# Designing a minibinder for a 2'-5' RNA ligase family protein

The target is a 2'-5' RNA ligase family protein from Clostridiaceae.

Target sequence: MNYSVVFYFDDETDNKITSLIHLIVDNGVNDYLILNKVPPHITIADFDCEDISSVINSLEVYKEKIRQDFVYWASIGLFNPSVLFLAPIVNQFLLKSCEMVNNLIKAVPKAENNSYYIPNQWVPHTTIAAKLSSQEIERAFLVVNDNFKAFGGYVTKLALVQNEPRTDIKVWNLQE

Starting binder: RRRARISGDISDDDEFLSLLRRIISLLLNSDDDDDFSYKRVQLVHNDKKTGRNHVIYLDFYDDD

Here is the predicted structure of the unmutated complex.
Amino acid sequence: MNYSVVFYFDDETDNKITSLIHLIVDNGVNDYLILNKVPPHITIADFDCEDISSVINSLEVYKEKIRQDFVYWASIGLFNPSVLFLAPIVNQFLLKSCEMVNNLIKAVPKAENNSYYIPNQWVPHTTIAAKLSSQEIERAFLVVNDNFKAFGGYVTKLALVQNEPRTDIKVWNLQE
Amino acid sequence: RRRARISGDISDDDEFLSLLRRIISLLLNSDDDDDFSYKRVQLVHNDKKTGRNHVIYLDFYDDD
């Protein structure tokens, strides 16, 4: 099965990003993220695994070593061909968390990490529109470009997510 | 007048180049009355043959 490890944010930050997602939809772009109940997040690992219990146990140990930390979304980004995202400034918190989580998963037998999330290849992002057609990507980009100002917020949660359908398997609150 | 600078790892993929040109056109033709002095847009293409991300930065600024 395919899984992701993600960060979630404080309520104020989550609301800001959610409001931007709704604004895009209100301007005639698809509602994929709303329909599929995909909350704002940053994915720090993506992997296939047969023994998810081993991963859960490792993450339970690791989450005791992470504190809440600050993220600053400074720019708009596009993944060709169909994804619009907010790009955070890459900081030590994001780099270290990505490295540590991917190393934990790599140590689990029969776990296979997605190369998109391996250090040196990872492009951190918070998706705000997905499954965009060619016409929708232009409309979504213009809406966001006119309404986005750089902002910061706090990562407050770590989560293990099973993909397709998206289900939060475990959510941990991080220490202040 | 507004200008664009392109930097980073430019892919030769036709769909990516088409997207790049479209975004440049949108930003250069944007009617932006705010305190616009600098914006960055990040464009990413994943090369499925190599698994590598090609990241391009578009930097837009007013030419004084």
């Amino acid at each position: 099965m395919n899984y992701s490890v993600v960060f979630y944010f404080d309520d104020e930050t989550d609301n800001k990003i959610t409001s931007l997602i709704h604004l895009i939809v209100d301007n005639g772009v698809n509602d994929y993220l709303i329909l599929n109940k995909v909350p704002p997040h940053i994915t720090i690992a993506d992997f296939d695994c047969e023994d998810i219990s081993s991963v859960i146990n490792s993450l339970e140990v690791y989450k005791e070593k992470i504190r809440q930390d600050f993220v600053y979304w400074a720019s708009i980004g596009l993944f060709n061909p169909s994804v619009l995202f907010l790009a955070p400034i890459v900081n030590q918190f994001l780099l270290k968390s990505c490295e540590m989580v991917n190393n934990l998963i790599k140590a689990v037998p029969k776990a296979e990490n997605n190369s998109y999330y391996i250090p040196n290849q990872w492009v951190p992002h918070t998706t705000i529109a997905a499954k965009l057609s060619s016409q929708e990507i232009e409309r979504a980009f213009l809406v966001v470009n006119d309404n986005f100002k750089a902002f910061g917020g706090y990562v407050t949660k770590l989560a293990l997510v099973q993909n397709e359908p998206r289900t939060d398997i475990k959510v941990w609150n991080l220490q202040e | 007048r507004r200008r664009a600078r392109i930097s980073g790892d430019i892919s030769d993929d036709d769909e990516f180049l088409s997207l790049l040109r479209r975004i440049i056109s949108l930003l250069l033709n944007s009617d932006d009355d705010d305190d616009f002095s600098y914006k960055r847009v990040q464009l990413v293409h994943n090369d499925k043959k190599t698994g590598r991300n090609h990241v391009i930065y578009l930097d837009f600024y007013d030419d004084d």

Every structure and outcome here is a computed prediction, not a measurement.

## The binder's strands and first helix

Binder Val44, on the second strand, touches target Phe79, Phe85 and Val123 and makes backbone hydrogen bonds with Leu78 and Asn80. Would you expect Val44 to Ser to loosen the binder's hold?

Prediction: Yes, greatly. The backbone bonds survive, but of the three hydrophobic neighbours, serine reaches only Phe79. A small polar side chain probably suits this greasy patch poorly.

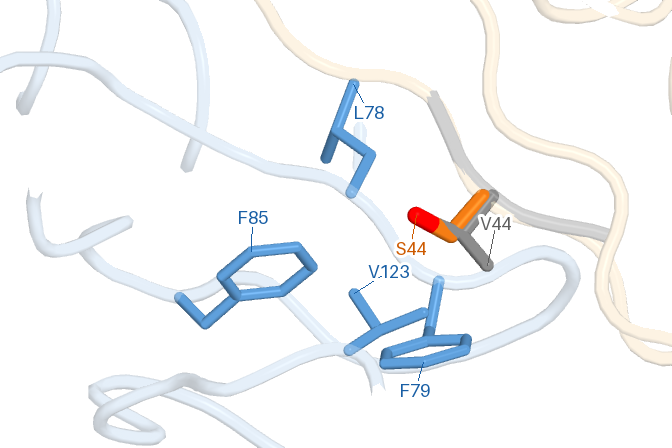
Val44 to Ser, with the old side chain gray, the new one orange, and target Leu78, Phe79, Phe85 and Val123 blue. These views use one predicted model apiece and draw its polar contacts as dashes; the text follows the consensus of the predictions, so the two can differ.

Binder Gly51, on the third strand, just grazes target Ser115 and Gln121. Does Gly51 to Asn improve binding, or is it a liability?

Prediction: It's a serious liability. Asparagine hydrogen-bonds to target Ser115 and Tyr116, but the binder's first helix loses contacts with target Asn80, Ser134 and Leu78. Accommodating a side chain here may shift the whole binder.

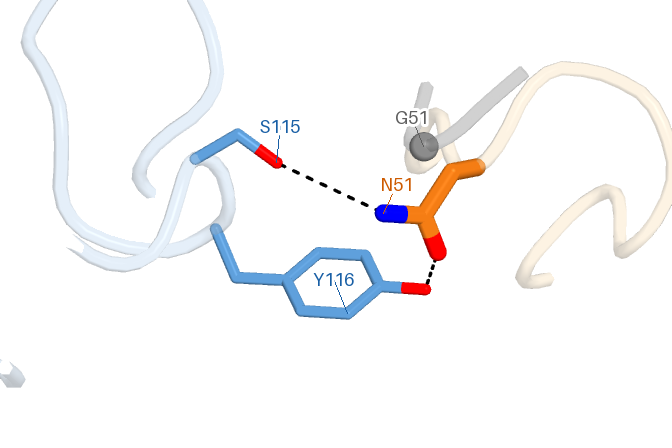
Gly51 to Asn, with target Ser115 and Tyr116.

Binder Leu43, on the second strand, rests against target Leu78. Compare the Leu43 to Ser variant with the incumbent, the best design so far: which binds more tightly?

Prediction: The incumbent, by far. The variant cannot be placed reliably on the target, so its contacts are unknown. Leucine may support both the interface and the binder's own core.

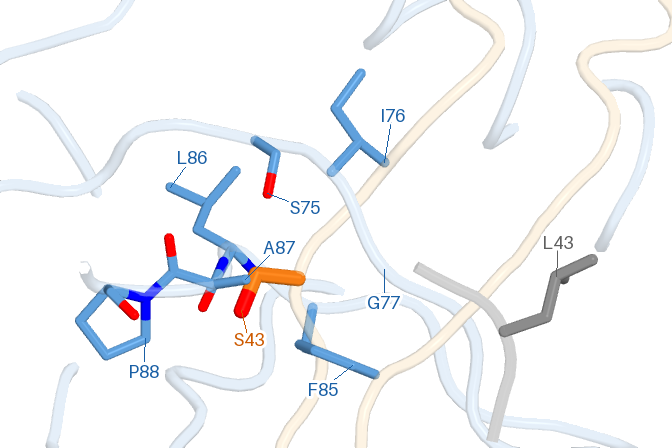
Leu43 to Ser, laid onto the earlier design's pose, near target Ser75, Ile76, Gly77 and Phe85.

Binder Arg22, on the first helix, forms a salt bridge with target Glu138 and hydrogen-bonds to Ser134's side chain and backbone. Is the Arg22 to Lys variant a poorer binder?

Prediction: Yes, much poorer. Lysine keeps the salt bridge but loses the bonds to Ser134. Charge alone seems insufficient, whereas arginine's broad guanidinium group can serve several partners at once.

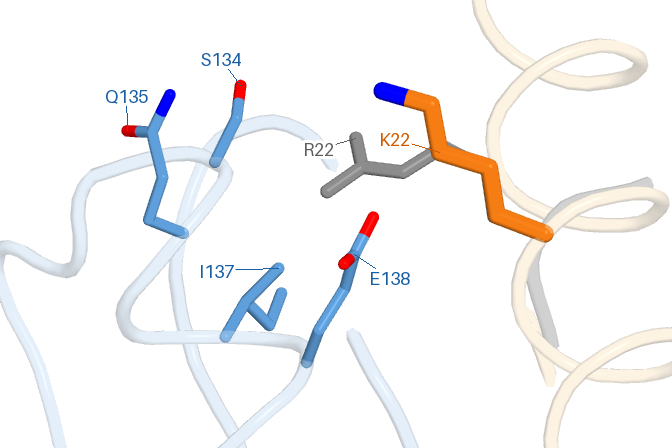
Arg22 to Lys, with target Ser134 and Glu138.

Return to binder Val44, lying against target Phe79, Phe85 and Val123. Would you expect Val44 to Gly to loosen the hold?

Prediction: Yes, it loosens. Glycine retains only the backbone bonds, and neighbouring contacts rearrange. Both swaps here suggest that valine's hydrophobic bulk matters, though the contacts don't explain why serine fares worse.

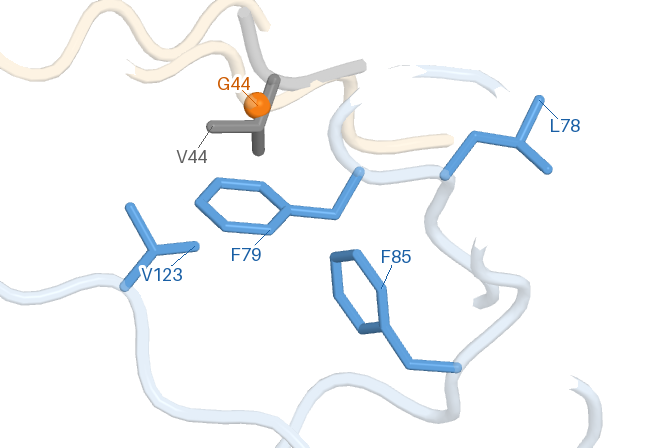
Val44 to Gly, with target Leu78, Phe79, Phe85 and Val123.

## The strands near target Tyr116 and Asn145

Binder Asn46, on the second strand, touches and hydrogen-bonds to target Tyr116. Does Asn46 to Tyr help binding or hinder it?

Prediction: It improves binding, and this variant becomes the incumbent. Tyrosine gives up the hydrogen bond but still lies against Tyr116, while binder Glu15, Lys39 and Asn53 gain contacts with target Pro81, Asn145 and Tyr116, respectively. The ring may help this particular design settle more closely.

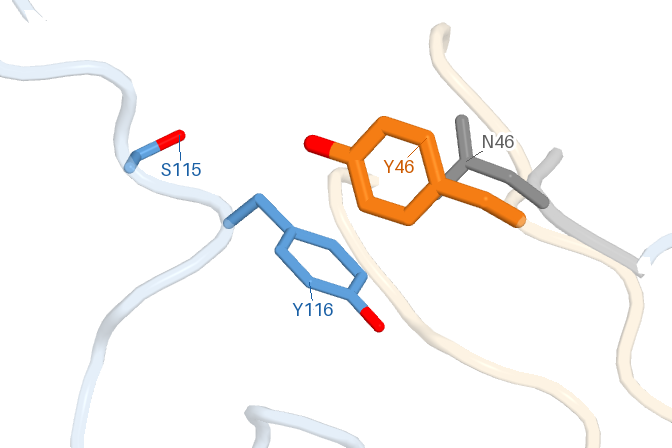
Asn46 to Tyr, with target Ser115 and Tyr116.

Binder Lys39, on the second strand, hydrogen-bonds to both the side chain and backbone of target Asn145. Which binds more tightly, the Lys39 to His variant or the incumbent?

Prediction: The incumbent, by a wide margin. Histidine keeps the side-chain bond but loses the backbone one, probably because it lacks lysine's reach and flexibility.

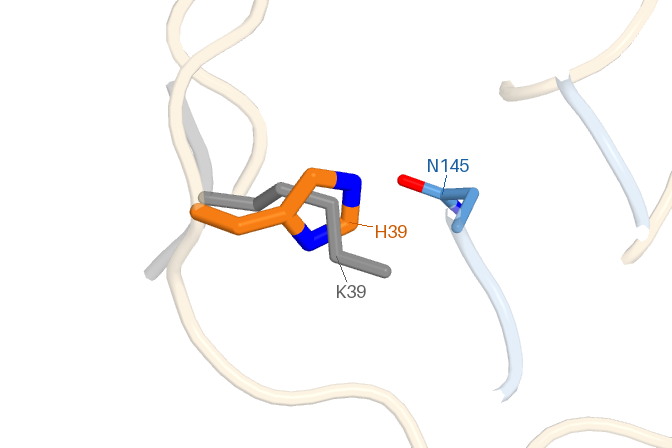
Lys39 to His, with target Asn145.

Binder Asn53, on the third strand, touches target Tyr116 and Val123 and hydrogen-bonds to Gln121's backbone. Is the Asn53 to Pro variant a poorer binder?

Prediction: No, it is a better binder and the new incumbent, carrying both Tyr46 and Pro53. Proline nestles against Gln121 and Val123, while binder Tyr46 gains contact with target Phe79 and bonds to the backbones of Tyr116 and Gln121. The compact, rigid ring may fit this corner better.

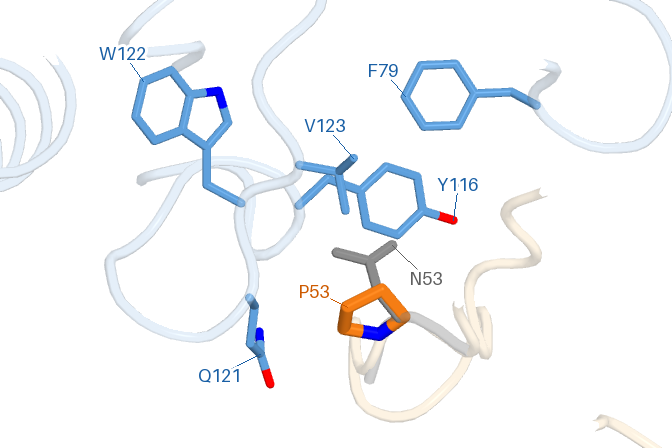
Asn53 to Pro, with target Tyr116, Gln121 and Val123.

## The binder's loop and second strand

Binder Asp31 sits in a loop, without lasting target contact. Would you expect Asp31 to Ser to loosen the hold?

Prediction: No, the hold is essentially unchanged, and the incumbent stays. Serine finds no partner either, so this charge appears dispensable.

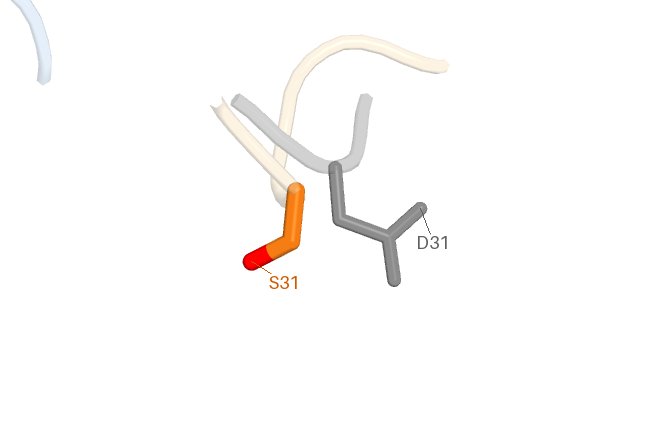
Asp31 to Ser, with no target residue close enough to draw.

Binder Gln42, on the second strand, touches target Phe85 and makes backbone hydrogen bonds with Ile76 and Leu78. Is Gln42 to Ile an improvement or a liability?

Prediction: It's a liability. The strand pairing holds, but isoleucine touches target Ser75 instead of Phe85, and binder Tyr46 and Gly51 each lose a hydrogen bond. A shorter, branched side chain may fit less well despite being more hydrophobic.

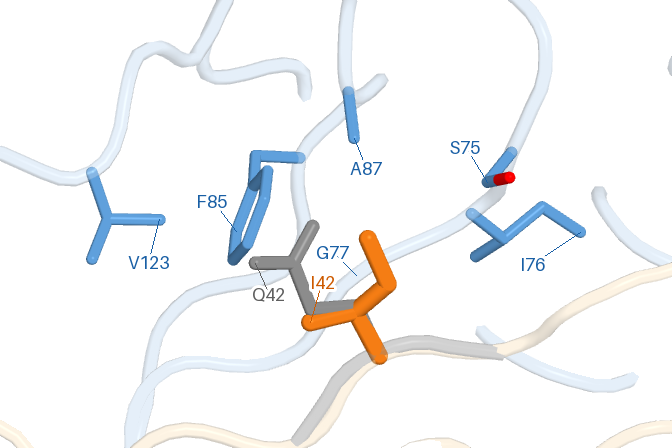
Gln42 to Ile, with target Ser75, Ile76 and Phe85.

Binder Asp32, also in the loop, has no stable partner on the target. Compare the Asp32 to Ser variant with the incumbent: which binds more tightly?

Prediction: Neither; they look equivalent, so Asp32 stays. Serine likewise makes no lasting contact, which probably explains the tolerance.

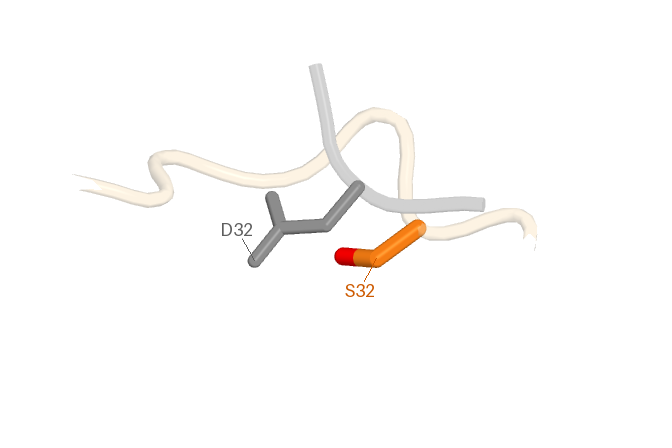
Asp32 to Ser, with no target residue near enough to show.

Binder His45, on the second strand, hydrogen-bonds to target Asn80. Is the His45 to Arg variant a poorer binder?

Prediction: Yes, poorer. Arginine only brushes Asn80, and contacts with target Pro81 and Phe85 disappear elsewhere. It may be too long to place a bonding group where histidine does.

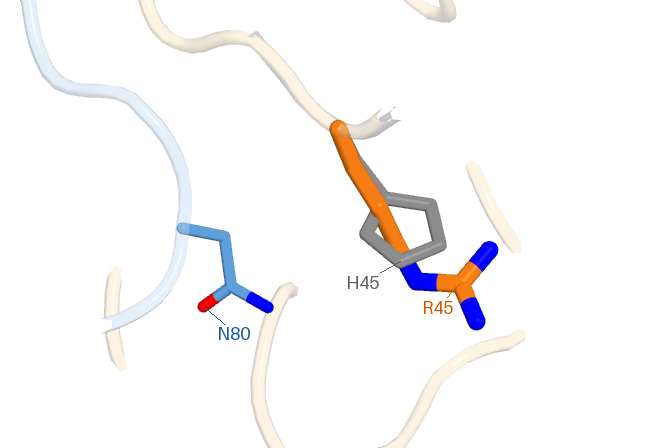
His45 to Arg, with target Asn80.

Binder Ser30, in the loop, makes no persistent target contact. Would you expect Ser30 to Asn to loosen the hold?

Prediction: No, it stays about the same, and the swap is not kept. Asparagine adds a hydrogen bond to target Asp146, but a bond at the rim may do little more than replace one to water.

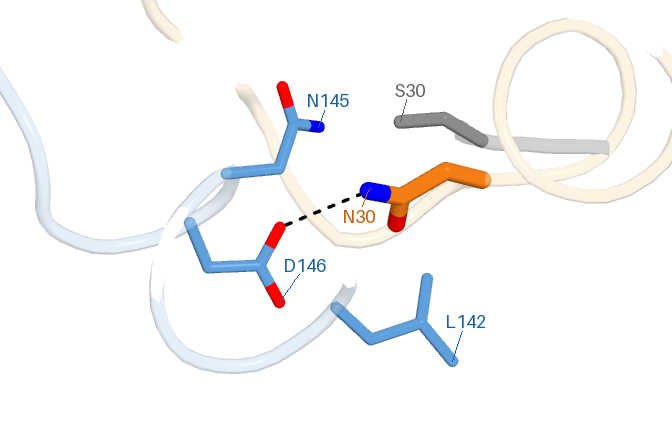
Ser30 to Asn, with target Leu142, Asn145 and Asp146.

## The first helix and the corner by target Gln121

Binder Leu26, on the first helix, lies against target Glu138, Phe141 and Leu142. Does Leu26 to Tyr improve binding, or is it a liability?

Prediction: It's a liability. Of those neighbours tyrosine keeps only Leu142, and binder Leu19 loses touch with target Asn80. The large, flat ring probably cannot settle where leucine does.

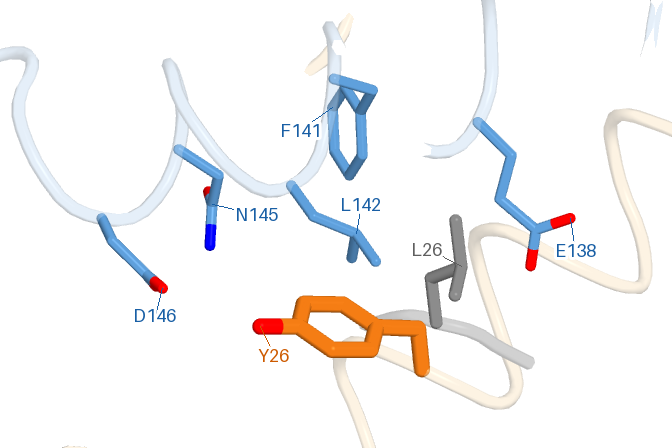
Leu26 to Tyr, with target Glu138, Phe141 and Leu142.

Binder Pro53 sits against target Gln121 and Val123. Which binds more tightly, the Pro53 to Tyr variant or the incumbent?

Prediction: The incumbent, by far. Tyrosine contacts target Phe79 and Tyr116 instead, binder Tyr46 loses hydrogen bonds, and binder Asp32 ends up near the like-charged target Asp146. Bulk here probably pushes the binder out of position.

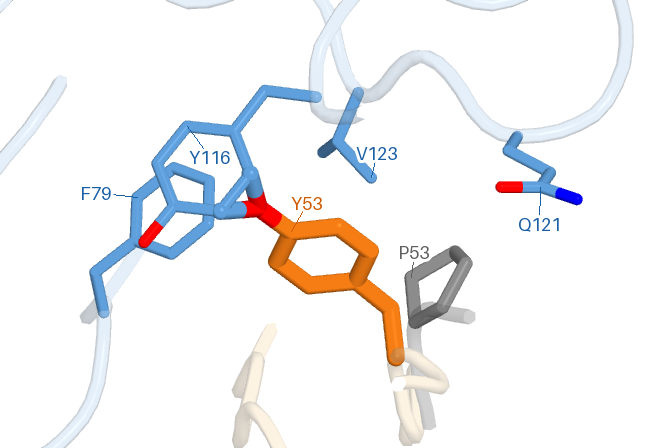
Pro53 to Tyr, with target Phe79, Tyr116, Gln121 and Val123.

Binder Tyr46 now touches target Phe79 and Tyr116 and hydrogen-bonds to the backbones of Tyr116, Gln121 and Val123. Is the Tyr46 to Asn variant a poorer binder?

Prediction: No, an equivalent one, so Tyr46 stays. Asparagine keeps only the Tyr116 contact, and a backbone bond to target Gln121 passes from binder Gly51 to Thr50. The contacts don't explain the tie, but tyrosine's earlier advantage seems to fade once Pro53 is present.

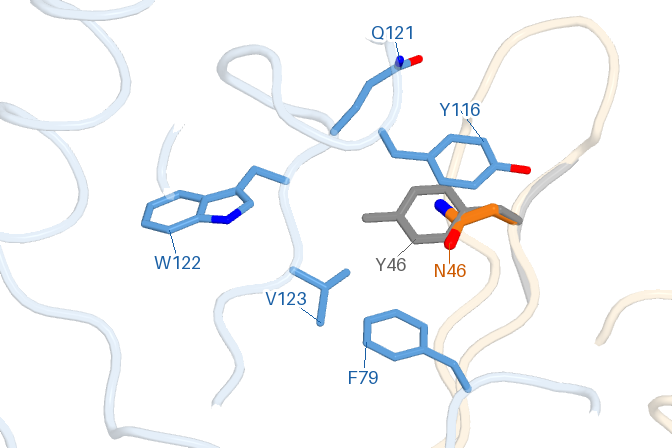
Tyr46 to Asn, with target Phe79, Tyr116, Gln121 and Val123.

## The interface as a whole

The best design carries Asn46 to Tyr and Asn53 to Pro. It is predicted to bind far better than the start, with a confidently modelled interface.

Final binder: RRRARISGDISDDDEFLSLLRRIISLLLNSDDDDDFSYKRVQLVHYDKKTGRPHVIYLDFYDDD

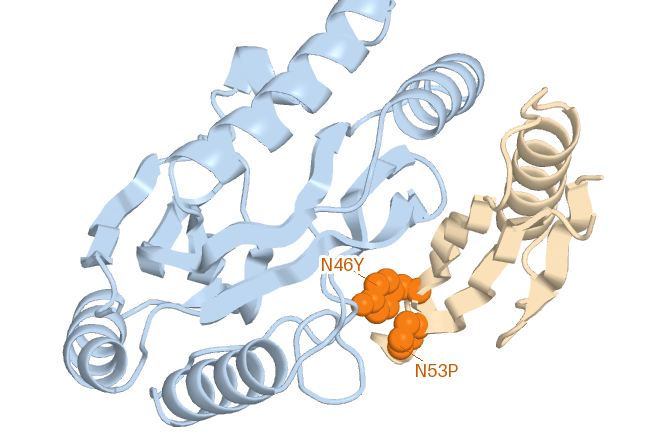
The final complex, with the target pale blue, the binder pale orange, and side chains that differ from the start as orange spheres.

The predictions favor a binder strand that pairs with the backbone of target Ile76, Leu78 and Asn80. Along it, they favor hydrophobic Leu43 and Val44, unbranched Gln42 against target Phe85, His45 bonding to target Asn80, and long Lys39 reaching target Asn145. On the helix, they favor Arg22 for target Ser134 and Glu138, and aliphatic Leu26 against target Phe141 and Leu142.

Near target Gln121, the predictions favor glycine at binder position 51 and compact proline at 53, alongside which position 46 accepts tyrosine or asparagine. Binder loop positions 30 to 32 tolerate the small polar swaps tried. The changes to avoid are shrinking binder positions 43 or 44, adding bulk at 26, 51 or 53, and assuming that one basic side chain can stand in for another at 22, 39 or 45.